Side-chain swaps in a minibinder against a Streptomyces single-stranded DNA-binding protein

The starting design was a helical minibinder of 92 residues that laid its first and third helices against strands and loops of its target, the single-stranded DNA-binding protein from Streptomyces. Every structure and binding outcome here came from computer modelling, and none was measured.

Target sequence: MNETVVTLVGHVATQIDYRETPNGPAARFRFAVRPRFYDRQKEAWTDGATSFYTVWARRSLAANLAASVSVGEPLVLHGRLRVRDEQGEGQRWVSAEIDVLAAGHDLSRGTAAFRRVATVGAPLTEAQKGSVV

Starting binder sequence: GDDDADGAASAADDAFFKQFPAEEFGEGKKPSDADWKKFLKSDYFKAMFIMIAEDYESKEEAVNALEKLMKRQGVKGASRKELEKKYDEFLQ

The two are predicted to dock like this:
């Protein structure tokens, strides 16, 4: 397999666009990553250019993200990177997109509380009934 | 001074502002005053504001850095009082 798997640390840059699709729940949002590196000339940490990613999540992860995070919140994302290079109408767009496998709040920036939830879009089993969302 | 503006708001923050006009208004266009007002209400502005402000130890330091950045970029409608209100709204 020649998939590119990455871990991104950054901030939610748009509201989560959550929808039910024929293939199950899906979510899309923009994600901003501002790299930091040591500048030897200044002998100090500095920020690099902000990169934006389009983030896609599916199934229960999509629902959990939509219920858990808002614009500006700090996240760690792990997933498959796709770089799309499109041309149309005399314009060229390059977009970085990530299909998320796992996500969580970046606890270096704050705290978070975990709640166990039912899988979105799946029939509830008897063991799952009575769970609090 | 102004040489320390990079330490108060990084070159990455300047690049973020330059990306917004191309993304929203098309390549080669300058934003109008109304376009800047729309930007100040956007999710992009909120995310940028939080991302920058989180790196400062106090509200005063964060607002100082954001004020310098807004002035450098020519953003209209971002008075110091408005930036202070947005800090309370977004980070509290």
């Amino acid at each position: 397999m020649n998939e590119t798997v990455v871990t991104l640390v950054g901030h939610v840059a748009t509201q989560i666009d959550y929808r039910e699709t024929p293939n199950g729940p899906a979510a899309r949002f923009r994600f901003a990553v501002r790299p930091r590196f040591y500048d030897r000339q200044k002998e100090a940490w500095t920020d690099g250019a902000t990169s934006f990613y389009t983030v896609w999540a599916r199934r229960s992860l999509a629902a959990n993200l939509a219920a858990s995070v808002s614009v500006g919140e700090p996240l760690v994302l792990h997933g498959r990177l796709r770089v799309r290079d499109e041309q149309g109408e005399g314009q060229r767009w390059v977009s970085a997109e990530i299909d998320v496998l796992a996500a969580g709040h970046d606890l270096s920036r704050g705290t978070a509380a975990f709640r166990r939830v039912a899988t979105v879009g799946a029939p509830l089993t008897e063991a799952q009934k009575g769970s609090v969302v | 001074g102004d040489d320390d503006a990079d330490g108060a708001a990084s070159a990455a923050d300047d690049a973020f502002f330059k990306q917004f006009p191309a993304e929203e208004f098309g390549e080669g266009k300058k934003p109008s005053d109304a376009d800047w007002k729309k930007f100040l209400k956007s999710d992009y502005f909120k995310a940028m504001f939080i991302m920058i402000a989180e790196d400062y130890e106090s509200k005063e330091e964060a607002v100082n850095a954001l004020e310098k950045l807004m002035k450098r970029q020519g953003v209209k409608g971002a008075s110091r009082k408005e930036l202070e209100k947005k800090y309370d709204e977004f980070l509290q």

On binder helix 1, Phe16 and Gln19 rested on target Phe52. Helix 3 ran from Asp43, hydrogen-bonded to the backbone of target Gln15, to Glu54 and Asp55, which paired with target arginines. Each round made swaps in the incumbent, the best binder up to that point.

Round 1 tried Ser10Thr/Asp13Ala/Lys46Leu. Ser10 had grazed target Asp47, Asp13 had formed a salt bridge with target Arg34, and Lys46 had lain against target Val71. Predicted binding rose sharply, and the variant became the incumbent. Binder Thr10 and Ala13 made no lasting contact, while Leu46 stayed on target Val71. Leucine plausibly suited that nonpolar loop residue better than lysine, though no single swap could be credited.

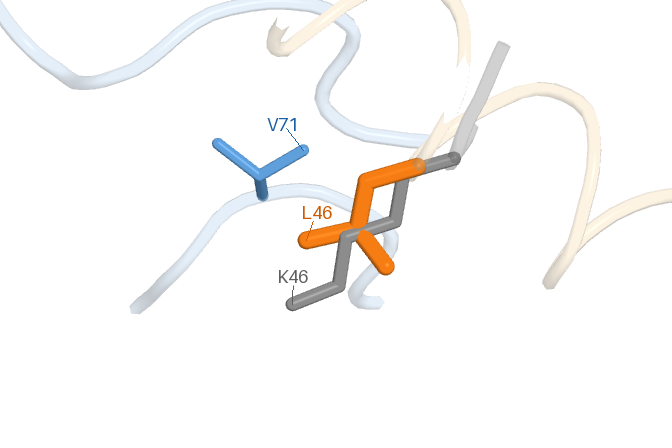
Lys46Leu beside target Val71, with the old side chain gray, the new one orange and the target blue. In every panel, a dashed line is a polar contact in that particular model; the text goes by what most predictions agree on, which may be fewer bonds.

Round 2 made Gln19Phe/Ala47His, where Gln19 had touched target Phe52 and Ala47 target Ala13. The modelled grip was far looser than the incumbent's. No reliable bound arrangement emerged, so any explanation was tentative, but histidine may have been too large for the space around alanine's methyl group.

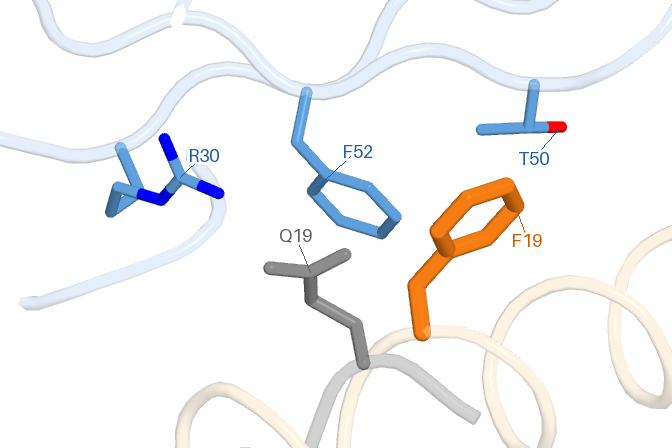
Gln19Phe overlaid on the incumbent's pose, with target Arg30, Thr50 and Phe52.

In round 3, Ile50Val/Asp55Glu altered the residue covering target Gly72 and the one bridging target Arg34 and Arg109. The variant was predicted to bind far less avidly, and its placement was uncertain. Both swaps preserved chemical character, which suggested that side-chain length mattered at one position or both.

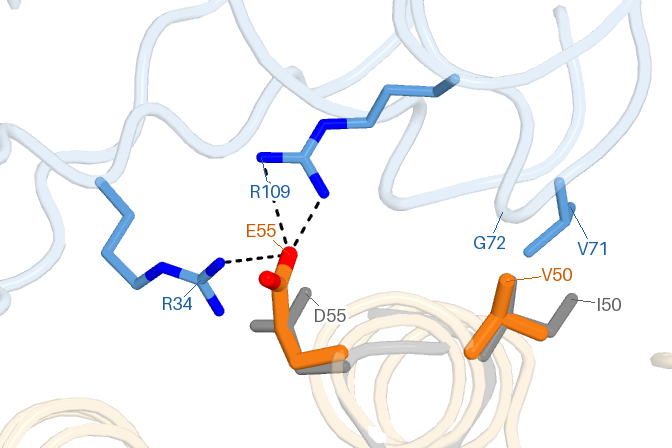
Ile50Val/Asp55Glu with target Arg34, Val71, Gly72 and Arg109.

Round 4 introduced Met51Leu/Glu54Asp. Both old residues had touched target His11, with Glu54 also hydrogen-bonding to it and pairing with target Arg109. The modelled association deteriorated greatly, leaving no trustworthy contacts. Aspartate, one methylene shorter, may have fallen short of those polar partners.

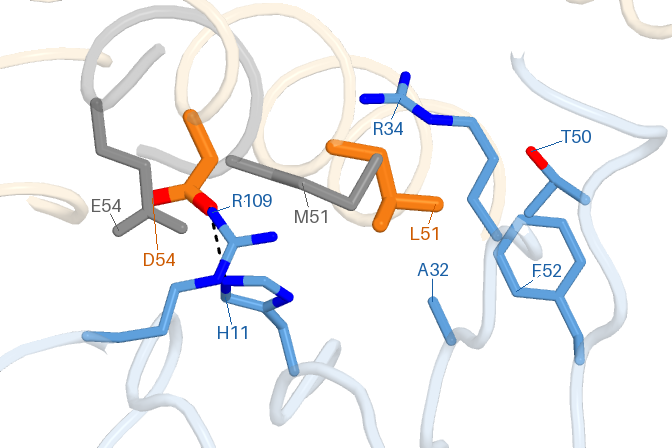
Met51Leu/Glu54Asp with target His11, Ala32, Arg34 and Arg109.

Round 5 tested Tyr44Ser/Asp55Glu. Tyr44 had nestled among target Ala13, Thr14, Arg30 and Phe52, hydrogen-bonding to the arginine, while Asp55 had held target Arg34 and Arg109. Predicted affinity declined steeply, and no dependable pose was found. Losing the ring probably removed much packing, although Asp55Glu had already appeared in one setback.

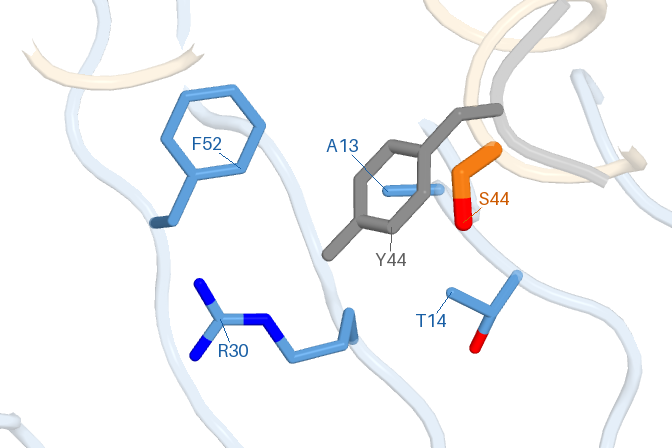
Tyr44Ser with target Ala13, Thr14, Arg30 and Phe52.

Round 6, Ala47Leu/Met51Ile, changed the residues lying on target Ala13 and His11, respectively. The pair greatly weakened computed binding. The geometry was unresolved, but leucine could have crowded position 47, and branched isoleucine might not have followed the path of flexible methionine.

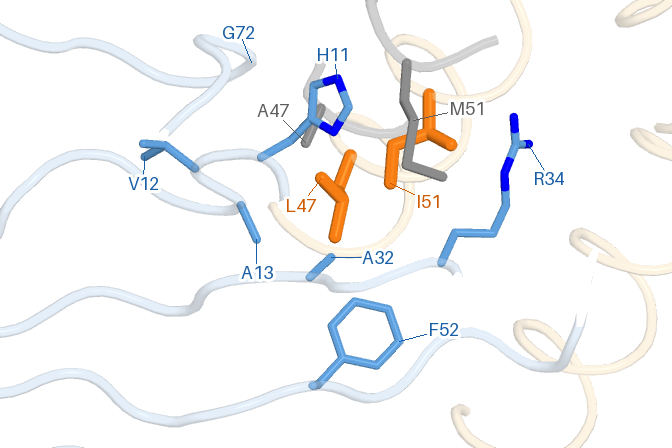
Ala47Leu/Met51Ile with target His11, Val12, Ala13 and Ala32.

Round 7 tried Ala12Ser/Phe16Leu/Leu46Lys. In the incumbent, Ala12 touched target Arg34, Phe16 met target Ala32 and Phe52, and Leu46 covered target Val71. Binding dropped heavily in the model. Ser12 had no stable partner, Leu16 kept only target Phe52, and Lys46 still reached target Val71. Reduced nonpolar packing was a likely cause, consistent with round 1.

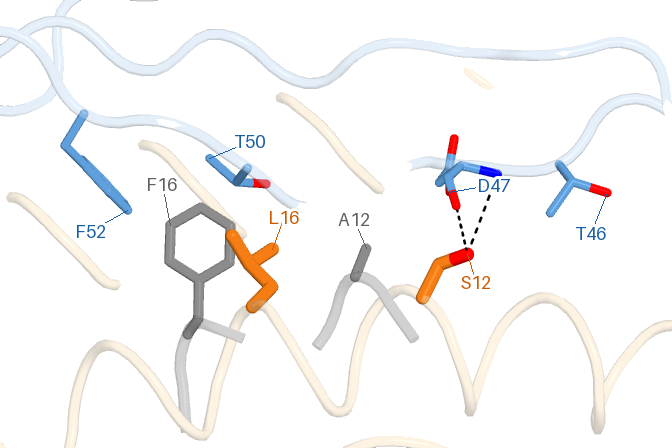
Ala12Ser/Phe16Leu with target Thr46, Asp47, Thr50 and Phe52, the old binder overlaid on the new pose.

Round 8 made Ala8Gly/Ala47Leu. Ala8 had only brushed target Arg34 and Asp47, whereas Ala47 sat on target Ala13. The binder was predicted to hold on far more loosely and could not be placed with confidence. Crowding at position 47 was again plausible, though glycine could also have destabilized helix 1.

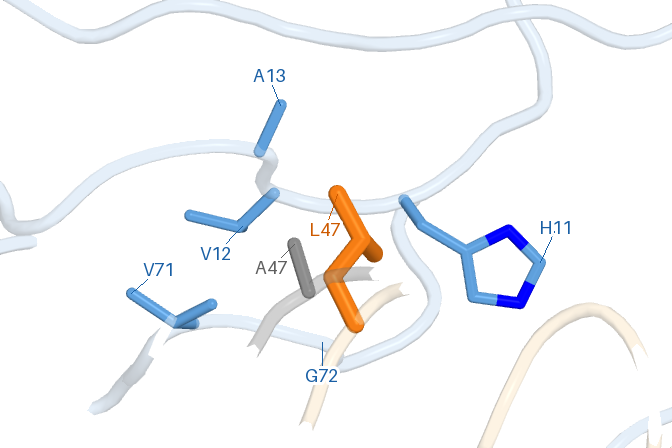
Ala47Leu with target His11, Val12, Ala13, Val71 and Gly72.

In round 9, Glu23Leu/Asp55Pro replaced two acids, the first paired with target Arg30 and the second with target Arg34 and Arg109. The variant was expected to bind much less avidly, and it had no convincing pose. Neither new residue could form a salt bridge, and proline may also have distorted helix 3.

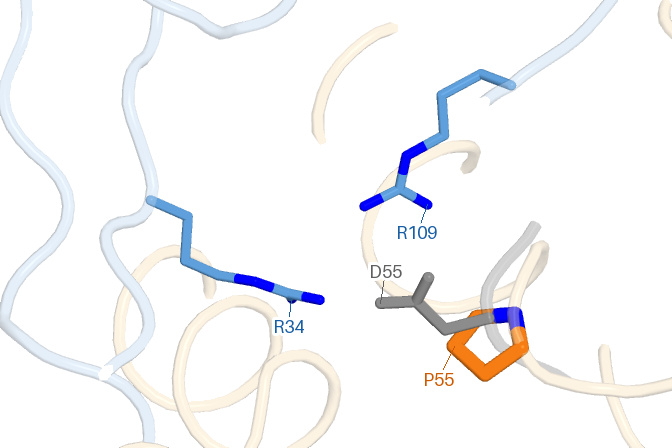
Asp55Pro overlaid on the incumbent's pose, with target Arg34 and Arg109.

Round 10 introduced Glu23Ile/Tyr44Phe, at residues that had engaged target Arg30 through a salt bridge and a hydrogen bond. The computed association worsened markedly. Ile23 touched target Trp93, and Phe44 kept target Thr14 and Phe52 but lost target Ala13 and Arg30. Releasing that arginine probably cost more than was gained by a new backbone hydrogen bond between binder Met51 and target Arg34.

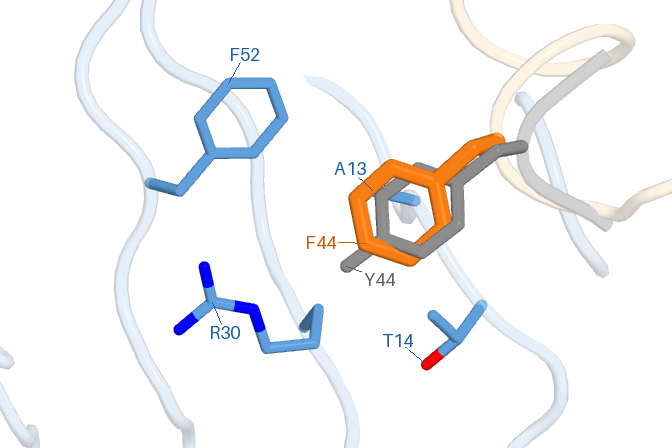
Tyr44Phe with target Ala13, Thr14, Arg30 and Phe52.

Round 11 tested Ala47Phe/Met51Phe/Lys85Ser. Ala47 and Met51 had rested on target Ala13 and His11, while Lys85, on helix 5, had no regular partner. Predicted affinity fell far below the incumbent's. The complex was poorly defined, perhaps because two rigid rings kept helix 3 from seating.

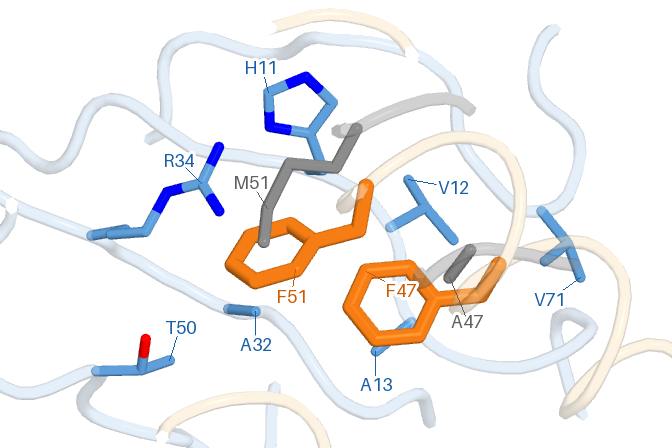
Ala47Phe/Met51Phe with target His11, Ala13, Ala32 and Arg34.

Round 12 brought Asp43His/Tyr44Gln/Ile52Gln. Asp43 had contacted target Thr14, Gln15 and Val71, Tyr44 had covered the patch around target Phe52, and Ile52 had made no consistent contact. Together the swaps severely weakened predicted binding and left the pose in doubt. A lost backbone hydrogen bond and lost aromatic packing were both possible causes.

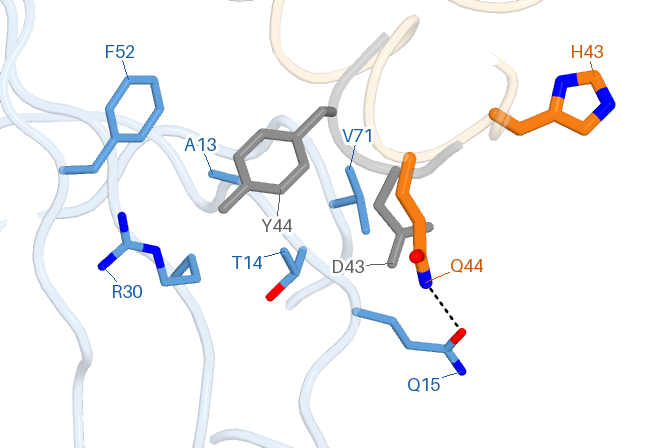
Asp43His/Tyr44Gln with target Thr14, Gln15, Arg30, Phe52 and Val71.

Round 13 tried Tyr44Trp/Met51Thr/Ile52Tyr, changing the ring on target Phe52, the methionine on target His11 and the unengaged Ile52. Modelled binding dropped sharply, with no credible arrangement to inspect. Tryptophan may have overfilled the tyrosine site, or threonine may have lacked methionine's reach.

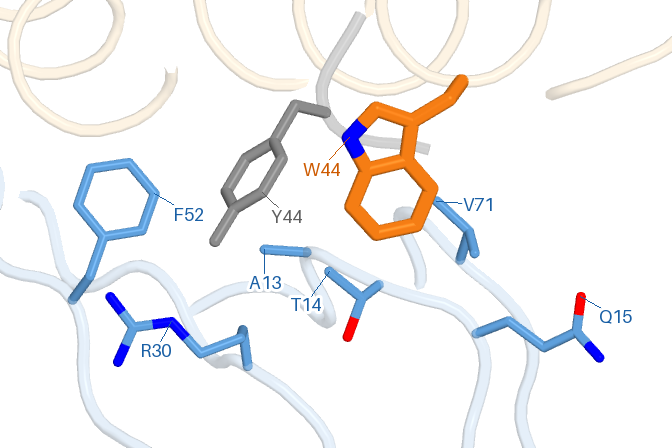
Tyr44Trp overlaid on the incumbent's pose, with target Ala13, Thr14, Arg30 and Phe52.

Round 14 made Asp43Ser/Met51Leu/Glu54Lys. Asp43 had bonded to the backbone of target Gln15, Met51 had touched target His11, and Glu54 had engaged target His11 and Arg109. The predicted grip was much looser, and the new contacts were uncertain. Lysine beside target Arg109 would probably have turned attraction into repulsion.

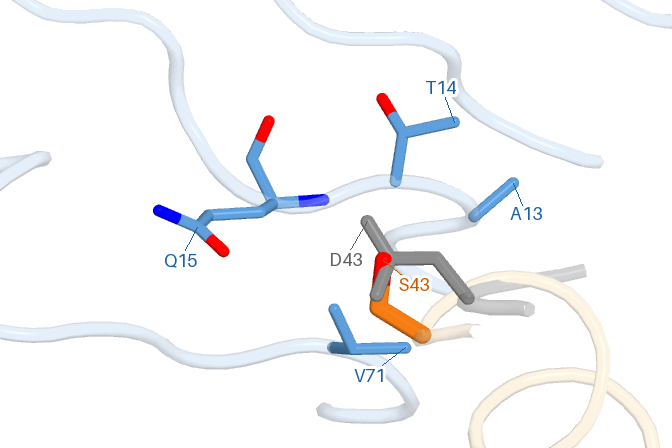
Asp43Ser overlaid on the incumbent's pose, with target Ala13, Thr14, Gln15 and Val71.

In round 15, Ala12Glu/Glu23Lys altered the alanine against target Arg34 and the acid paired with target Arg30. The variant was predicted to bind far less avidly and found no clear seat. Reversing the charge facing target Arg30 was a likely liability, and Glu12 may have been repelled by target Asp47.

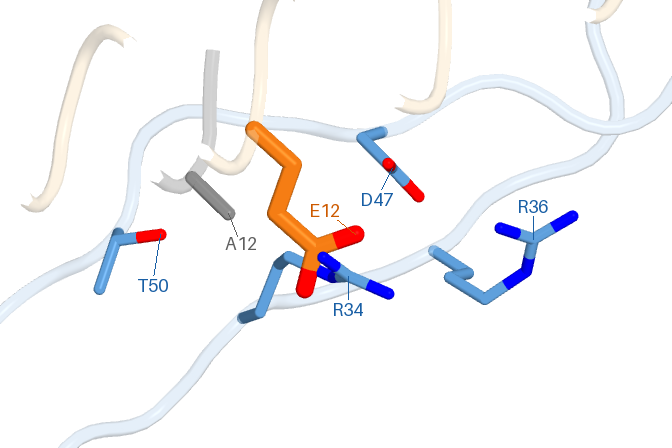
Ala12Glu overlaid on the incumbent's pose, with target Arg34, Arg36, Asp47 and Thr50.

Round 16 introduced Ala5Glu/Pro21Val at two helix 1 positions without persistent target contacts. The modelled association improved, and this variant became the incumbent. Neither new residue engaged the target, but binder Phe16 moved from target Ala32 and Phe52 to target Arg34 and Thr50, and binder Gln19 gained a hydrogen bond to that threonine's backbone. The contacts gave no direct explanation, although removing proline may have let the helix settle differently.

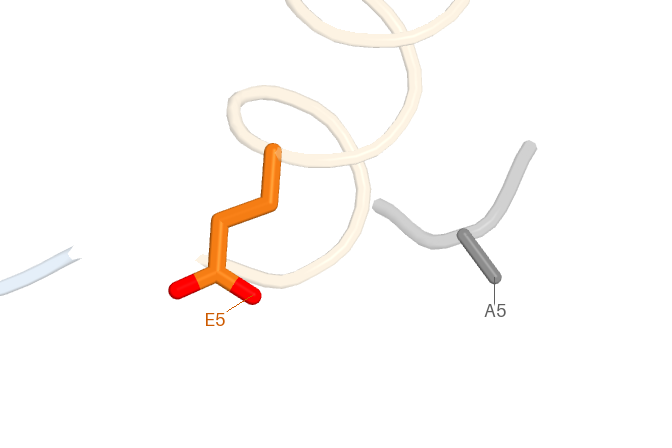
Ala5Glu, with the old binder overlaid on the new pose and no target residue near enough to draw.

Round 17 tested Asp43Glu/Ala47Gln/Met51Ser. Asp43 had held the backbone of target Gln15, Ala47 had met target Ala13, and Met51 now lay on target His11 and Ala32. Predicted affinity declined greatly against the new incumbent. No firm pose emerged, but added length at positions 43 and 47 and lost bulk at 51 could each have spoiled the fit.

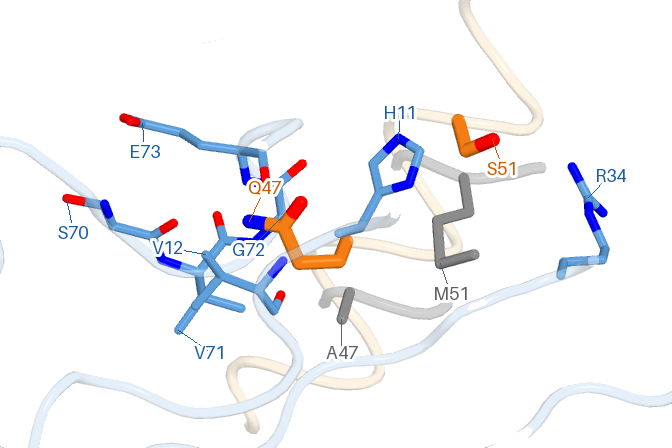
Ala47Gln/Met51Ser overlaid on the incumbent's pose, with target His11, Val12, Arg34, Val71 and Gly72.

Round 18, Asp43Leu/Met51Phe, again changed the residues on target Gln15 and on target His11 and Ala32. It weakened computed binding by a wide margin and left the placement unreliable. Leucine's side chain could not accept the backbone hydrogen bond, and phenylalanine may have been too rigid for methionine's site.

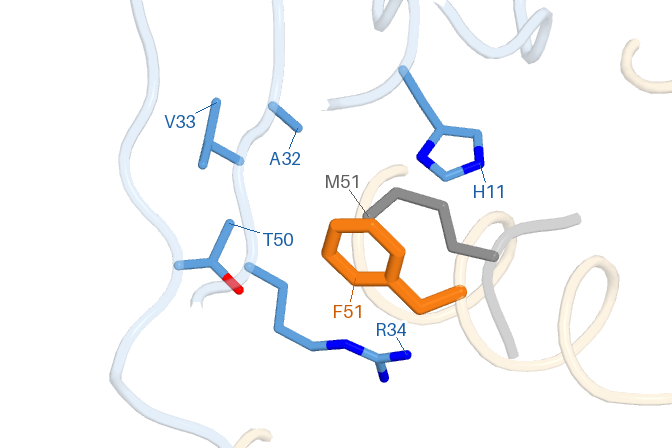
Met51Phe with target His11, Ala32, Val33, Arg34 and Thr50.

The best design overall came from round 16 and carried Ala5Glu/Ser10Thr/Asp13Ala/Pro21Val/Lys46Leu. It was predicted to bind far better than the starting design, through a confidently modelled interface.

Final binder sequence: GDDDEDGAATAAADAFFKQFVAEEFGEGKKPSDADWKKFLKSDYFLAMFIMIAEDYESKEEAVNALEKLMKRQGVKGASRKELEKKYDEFLQ

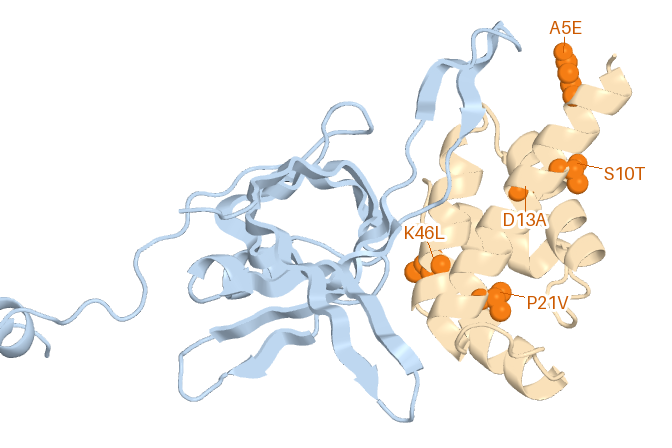
The final complex, with the target pale blue, the binder pale orange and the side chains changed from the start as orange spheres.

The predictions favored a closely fitted helix 3, although swaps always came in groups and each positional preference remained an inference. Its nonpolar face placed Leu46 on target Val71, small Ala47 on target Ala13, Ile50 on target Gly72 and flexible Met51 on target His11 and Ala32. At one end, Asp43 supplied a short hydrogen-bond acceptor for the backbone of target Gln15, and Tyr44 spread its ring over target Ala13, Thr14, Arg30 and Phe52. At the other, acidic Glu54 engaged target His11 and Arg109, and Asp55 paired with target Arg34.

On helix 1, the predictions favored aromatic Phe16 against target Arg34 and Thr50, polar Gln19 at the backbone of target Thr50, and acidic Glu23 opposite target Arg30, with the untested Phe20 on target Phe52. They disfavored variants that enlarged position 47, replaced Asp43, Tyr44 or Met51, or removed, resized or reversed the acids at 23, 54 and 55. The predicted gains came from leaving those residues intact while changing the positions around them.